Engineer: The target is an acyl carrier protein from Actinomycetota, possibly just one domain of it.

Target sequence: MSDINLTDSTTVLATLTEVIEEIAGPRSVAITREAAFDADLGLDSLTMVEIIVVAEERFDIKIPDSAFAEMTTVGEAVDFITESVKAAKASA

Starting nanobody, numbered sequentially: QVQLQESGGGLVQAGGSLRLSCAVSGSISSIVYTGWYRQAPGKQREFVASILSSGSTNYRDSVKGRFTISRDNAKNTVYLQMNSLKPEDTAVYYCNALKYVPGAPGGWDDYWGQGTQVTVSS

Predicted complex (target, then binder):
Amino acid sequence: MSDINLTDSTTVLATLTEVIEEIAGPRSVAITREAAFDADLGLDSLTMVEIIVVAEERFDIKIPDSAFAEMTTVGEAVDFITESVKAAKASA
Amino acid sequence: QVQLQESGGGLVQAGGSLRLSCAVSGSISSIVYTGWYRQAPGKQREFVASILSSGSTNYRDSVKGRFTISRDNAKNTVYLQMNSLKPEDTAVYYCNALKYVPGAPGGWDDYWGQGTQVTVSS
């Protein structure tokens, strides 16, 4: 058994961290739930769009524009993704 | 189908408080996100506050510390407690919900209420 539990927020954070570093490279500060995408991680809007596209593929979900527009911190993204993956599994 | 019905708006003096309610009915499983937005005349609709199915909340900076979003799962109702109201909070407030629907275009169904007027007089 080697399933990654994408309904676990710690696992979601780790996976999203991999996506961020894959697209934007290593960050000079730790990627934590409290880290702001722009202010702390230095991610601009174009890079964020790229990160979202890859995250949608990695998590097999869609992230609506209205939810994306309000996301300021990594934790907000982690929480939305976690609940979306849970909802997707419940629908399967 | 999900139906959203806002209530609790009205006229209030600056510094006062109001509590908005958004009653959610219909097929409510897989609603991941419920939010409040507002629109003043001649302005674009703007985000106010949101709550996820996990209970996690988010706020527009200008309302943080004054507004509190909460959810009563037994009543399927989302509340926006608005304290220390200012004239610039005057707007029509809309409830929004996002339901995850695998196979739908975009993967989500997006629902809006008809709005409730909040007027803060100085």

Analyst: Structures and binding effects here are model predictions, so experiments might show something different.

Engineer: What does the first round, S53A+P102G, do to the nanobody?

Analyst: It is predicted to bind far worse, with no reliable placement on the target. Alanine cannot make the hydrogen bond from S53 in CDR2 to target E83, and glycine lacks the ring that P102 in CDR3 rests on target S91. Either loss could matter.

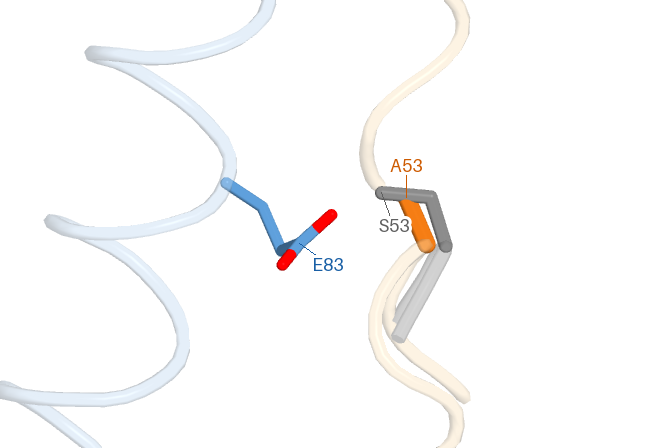
S53A overlaid on the parent's pose near E83, with the old side chain gray, the new one orange and target residues blue. Here and below, any dashes link polar atoms that lie close in one sampled model; a bond that most other predictions lack is treated as absent in the text.

Engineer: And S30P+Y100H?

Analyst: The modelled interaction gets much weaker, and the pose is uncertain. S30 in CDR1 only grazes the target, but Y100 in CDR3 lies against target A87 and A88. Histidine may cover those alanines poorly, or proline may distort CDR1.

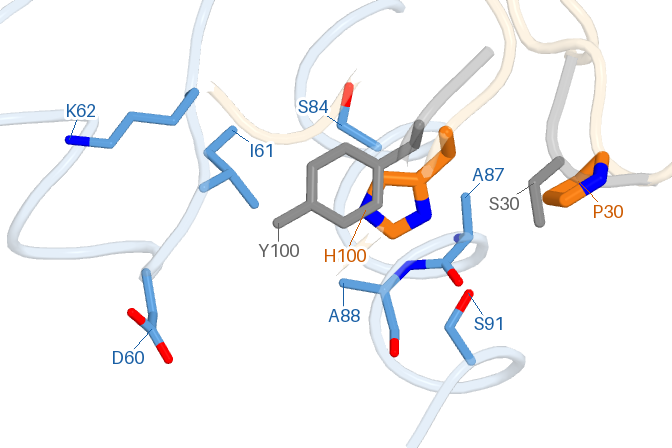
S30P+Y100H overlaid on the parent's pose, with target K62, A87, A88 and S91.

Engineer: What about Y33F+N58K?

Analyst: This is predicted to bind better and becomes the parent. In CDR2, K58 keeps asparagine's hydrogen bond to the backbone of target E70, loses the side-chain one, and adds a hydrogen bond to T72 and a salt bridge with E76. In CDR1, F33 gives up tyrosine's hydrogen bond to E70 and only brushes target F80. A long, positive side chain plausibly suits this acidic patch, though neither change is tested alone.

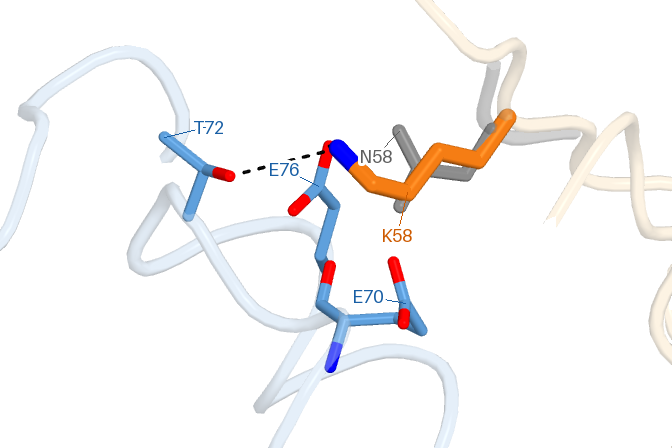
N58K with target E70, T72 and E76.

Engineer: How does S30R+G107D fare?

Analyst: The modelled interaction gets stronger, so the parent now carries both. R30 lies against target A87 and S91, which serine scarcely reaches. D107 in CDR3 settles against target K62, which glycine only skims. Opposite charges may help there, although no salt bridge appears.

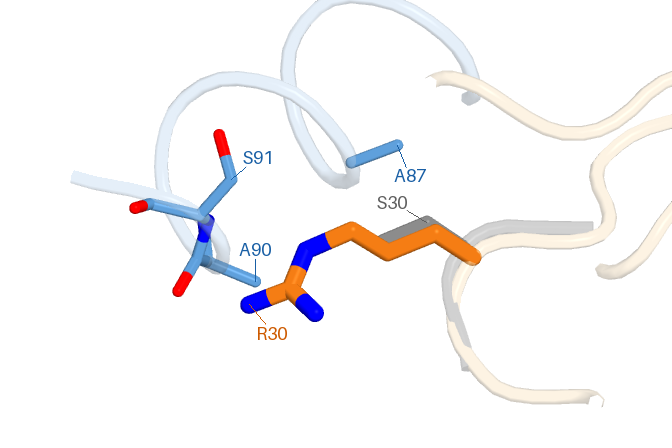
S30R with target A87, A90 and S91.

Engineer: Next, F33D+S54Y?

Analyst: That pair is predicted to bind far worse. In CDR2, Y54 keeps serine's contact with target E83, adds a backbone hydrogen bond to it and reaches K86. But D33 has no stable contact, R30 leaves target A87, and K58 loses its links to target T72 and E76. An extra acid facing this acidic surface may unsettle the fit.

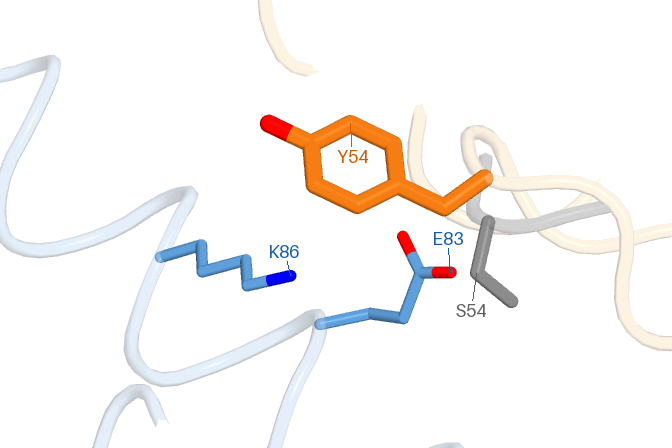
S54Y with target E83 and K86.

Engineer: What happens with R30D+S54L?

Analyst: The modelled interaction weakens sharply. L54 stays against target E83 and gains a backbone hydrogen bond to it, while D30 drops arginine's contacts with target A87 and S91. Lost reach at position 30 is a plausible cause, but leucine may contribute.

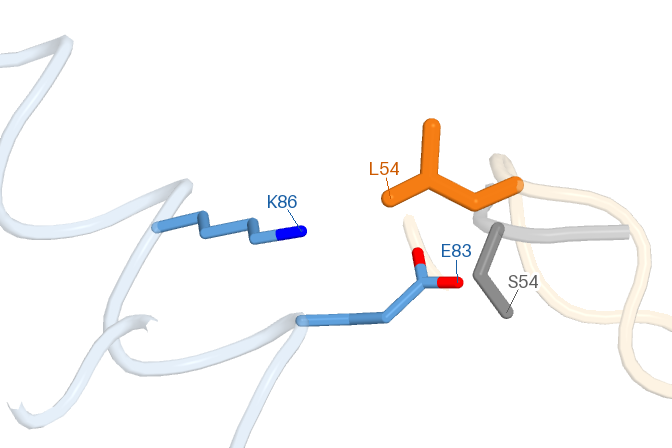
S54L with target E83 and K86.

Engineer: And L52R+K58Y?

Analyst: It is predicted to bind much worse, with no dependable pose. L52 in CDR2 sits against target D79 and F80, and arginine would put a charge beside that aromatic ring. Tyrosine also cannot reproduce K58's salt bridge with target E76.

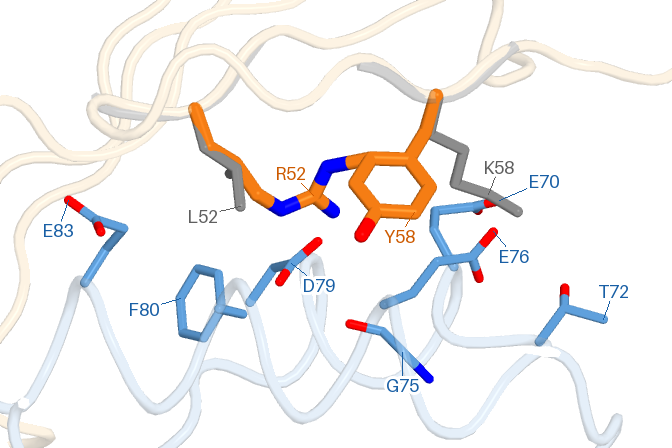
L52R+K58Y overlaid on the parent's pose, with target E70, E76, D79 and F80.

Engineer: What does S56R+K58H do?

Analyst: The modelled interaction becomes far weaker, and the placement is unclear. S56 in CDR2 hydrogen-bonds to target D79, where arginine may be too bulky despite its complementary charge. Histidine, shorter than lysine and mostly neutral, probably serves target E76 less well.

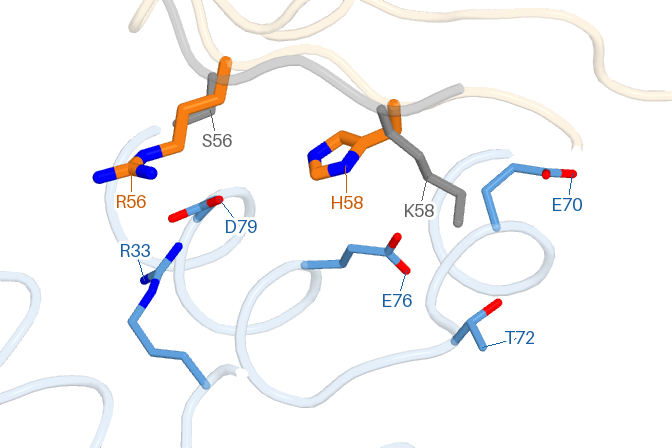
S56R+K58H with target E70, T72, E76 and D79.

Engineer: How about Y100R+P102L?

Analyst: This is predicted to bind far worse, despite new contacts. R100 hydrogen-bonds to target S84 and the backbone of D60, keeping tyrosine's contact with A88 but not A87. L102 adds target A88 to proline's S91. Elsewhere, some contacts form, while V32, S56 and D107 lose contacts with target F80, D79 and K62 respectively. That rearrangement may cost more than it gains.

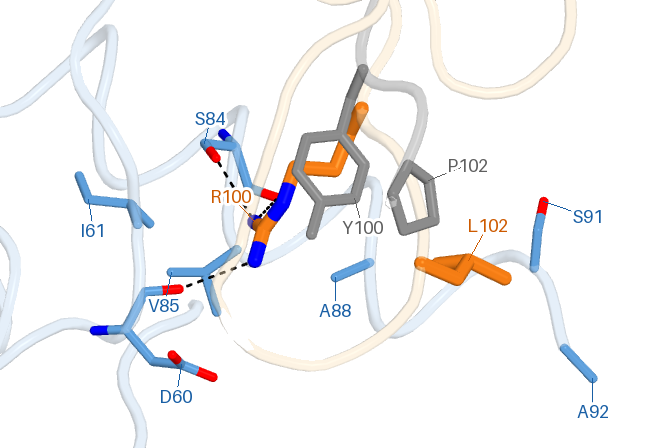
Y100R+P102L with target D60, S84, A88 and S91.

Engineer: And S56D+Y100V?

Analyst: The modelled interaction is much weaker, with no trustworthy pose. Aspartate replaces a hydrogen-bond partner of target D79 with a like charge, which probably repels it. Valine offers target A87 and A88 much less surface than tyrosine does.

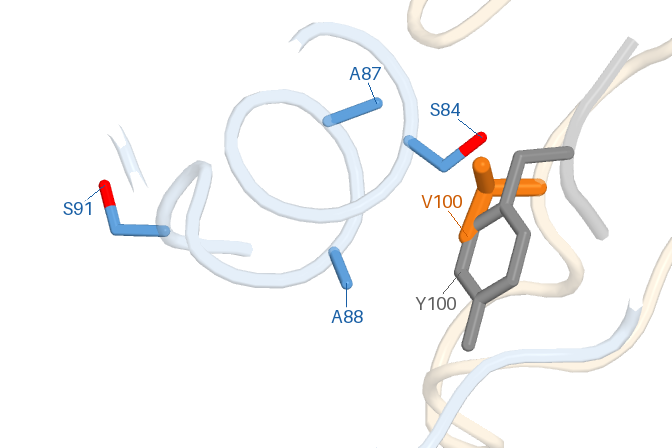
Y100V with target S84, A87, A88 and S91.

Engineer: What comes of R30S+V32I?

Analyst: It is predicted to bind far worse. In CDR1, I32 keeps valine's contacts with target F80 and E83 and adds S84. S30 loses target A87 and hardly reaches S91. The missing arginine could explain this, though isoleucine might also crowd the site.

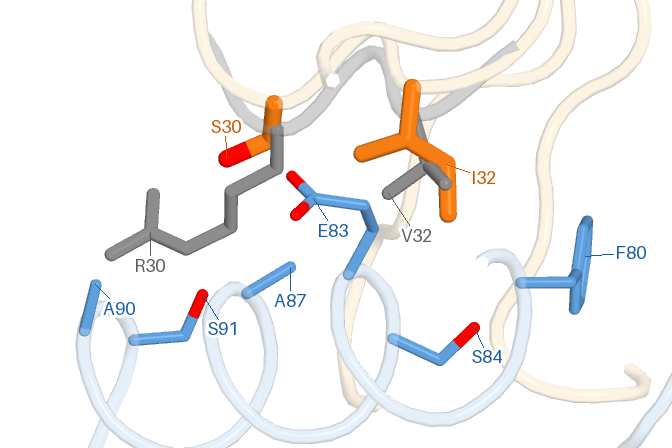
R30S+V32I with target F80, E83, S84, A87 and S91.

Engineer: Then F33G+G106L?

Analyst: The modelled interaction weakens greatly, leaving the pose unresolved. In the parent, F33 only brushes target F80, and G106 in CDR3 only skims target K62, so contacts explain little. The ring and the flexible glycine may each help shape their loops.

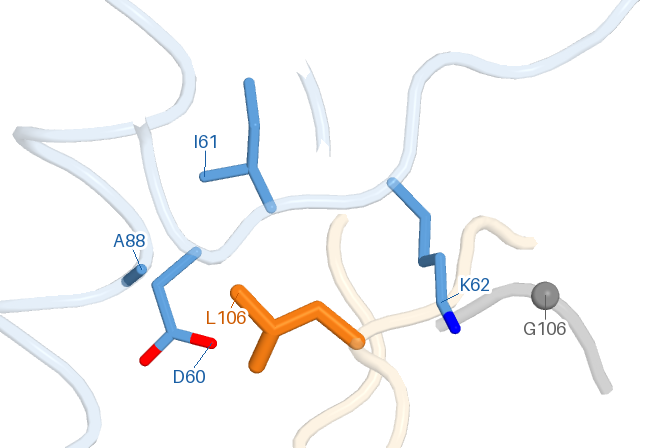
G106L overlaid on the parent's pose, with target D60, I61, K62 and A88.

Engineer: What about R30S+G106R?

Analyst: That variant is predicted to bind much worse. R106 makes no more contact with target K62 than glycine does, and brings a like charge near it. S30 again only grazes the surface that arginine covers, which fits a role for R30 without isolating it.

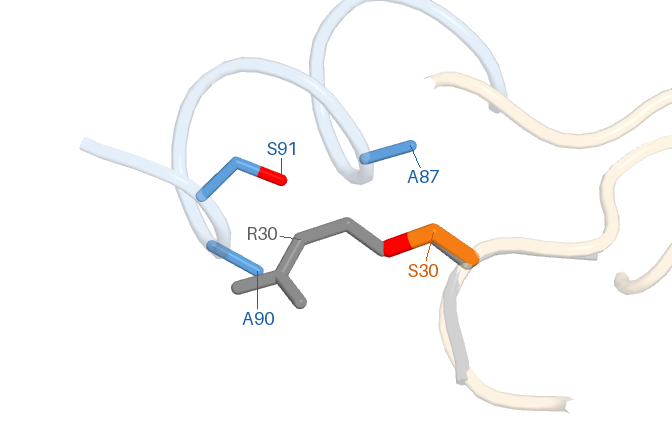
R30S with target A87, A90 and S91.

Engineer: And L52Y+P102Y?

Analyst: The modelled interaction gets far weaker, and no pose is convincing. Tyrosine may be too large for leucine's place against target D79 and F80. Replacing the proline that touches target S91 could also loosen CDR3.

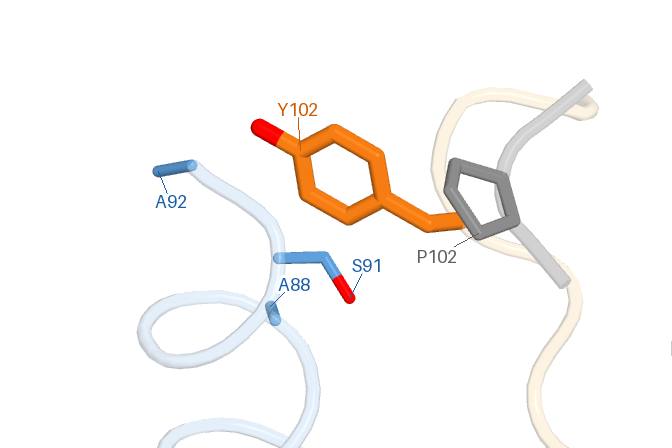
P102Y with target A88, S91 and A92.

Engineer: How does S54Y+L98Q turn out?

Analyst: It is predicted to bind far worse, without a reliable placement. L98 in CDR3 lightly touches target P64, S66, A67 and F80, a mostly nonpolar patch that may disfavor glutamine. Tyrosine adds bulk beside target E83, and also features in an earlier pair with weaker predicted binding.

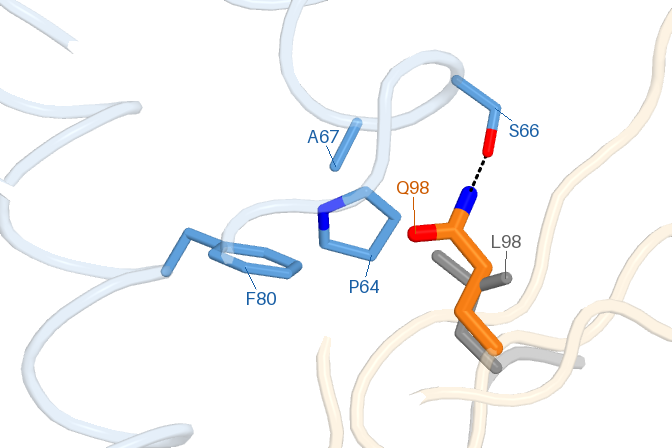
L98Q with target P64, S66, A67 and F80.

Engineer: And S54G+L98W?

Analyst: The modelled interaction gets weaker. W98 presses on target P64 and S66 more than leucine does, and G54 swaps serine's packing on target E83 for a backbone hydrogen bond. Meanwhile, K58 loses its hydrogen bond to target T72, and P102 leaves target S91. The large ring may nudge the binder out of position.

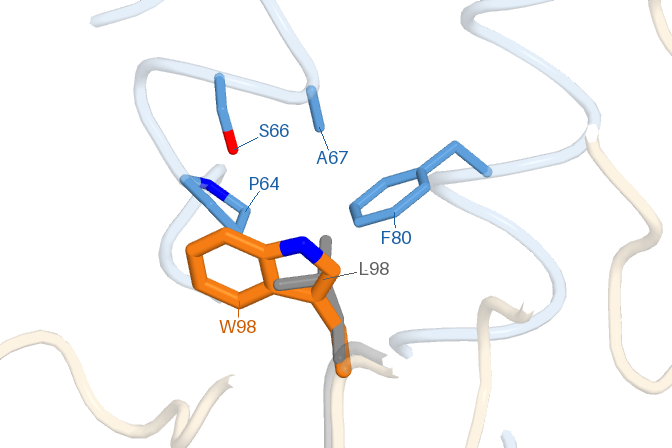
L98W with target P64, S66, A67 and F80.

Engineer: What does R30G+K58N give?

Analyst: It is predicted to bind much worse. G30 scarcely touches target A87 and loses S91. N58 retains only the hydrogen bond to target E70's backbone, giving up T72 and E76. Losing the reach and charge of both side chains probably explains it.

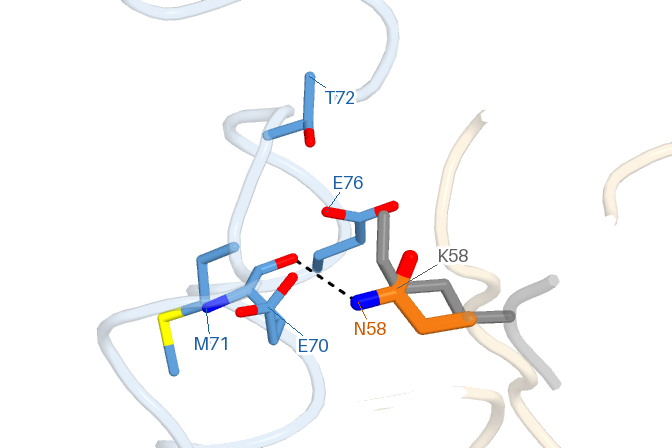
K58N with target E70, T72 and E76.

Engineer: What about R30V+L98R?

Analyst: The modelled interaction is far weaker, and its geometry is uncertain. Valine is probably too short to match arginine against target A87 and S91. R98 would put a charge into the largely nonpolar patch around target P64 and F80.

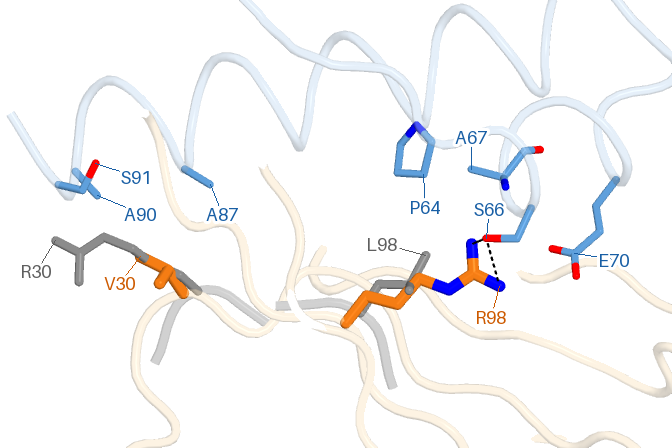
R30V+L98R with target P64, S66, A67, A87 and S91.

Engineer: And S53H+G106H?

Analyst: This is predicted to bind far worse, with no dependable pose. Histidine may not fit where S53 hydrogen-bonds to target E83. G106 makes little contact, so any cost there may come from restricting the loop.

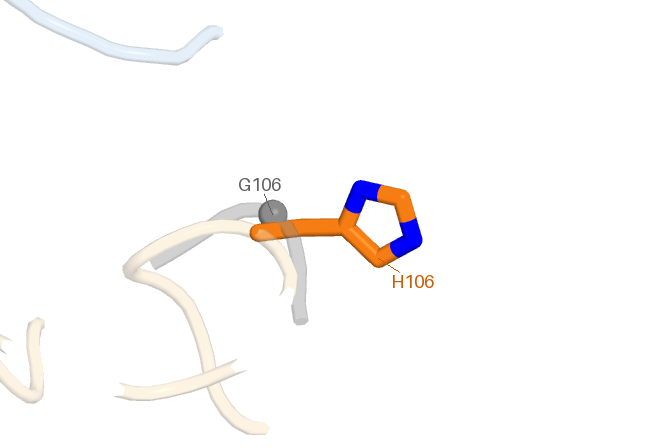
G106H, with no target residue close enough to be drawn.

Engineer: Which design comes out best overall?

Analyst: The parent carrying S30R+Y33F+N58K+G107D. It is predicted to bind far better than the start, with a confidently modelled interface.

Its sequence: QVQLQESGGGLVQAGGSLRLSCAVSGSISRIVFTGWYRQAPGKQREFVASILSSGSTKYRDSVKGRFTISRDNAKNTVYLQMNSLKPEDTAVYYCNALKYVPGAPGDWDDYWGQGTQVTVSS

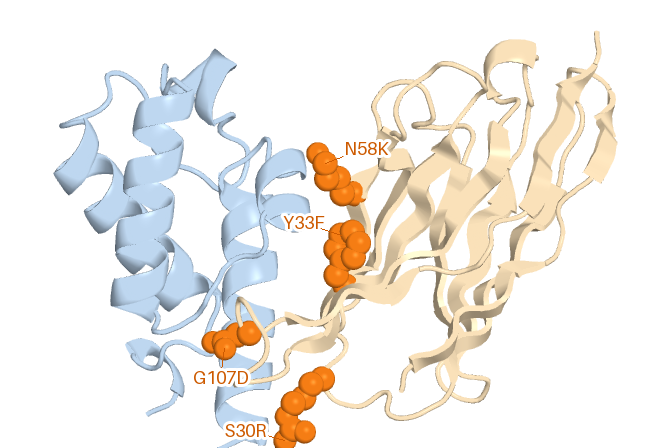
The whole final complex, with the target pale blue, the binder pale orange and side chains that differ from the start as orange spheres.

Engineer: What does this target want from a binder?

Analyst: The predictions favor a long, positive side chain at binder position 58, where lysine reaches target E70, T72 and E76. They favor serines at 53, 54 and 56 against target E83 and D79. Binder V32, L52 and W108 supply nonpolar cover for target F80, with W108 also hydrogen-bonding to the backbone of target K62, and framework F47 rests on target E70. Along the target's last helix, the preference is for long R30, aromatic Y100 and compact P102 against A87, A88 and S91. Binder D107 sits beside target K62.

They argue against acids at binder positions 30, 33 and 56, shorter side chains at 30 and 58, bulk at 52, 53, 54 and 56, polar or oversized replacements for L98, and replacing G106. Every round pairs two changes, so these individual preferences remain inferences, and extra contacts alone do not guarantee stronger predicted binding.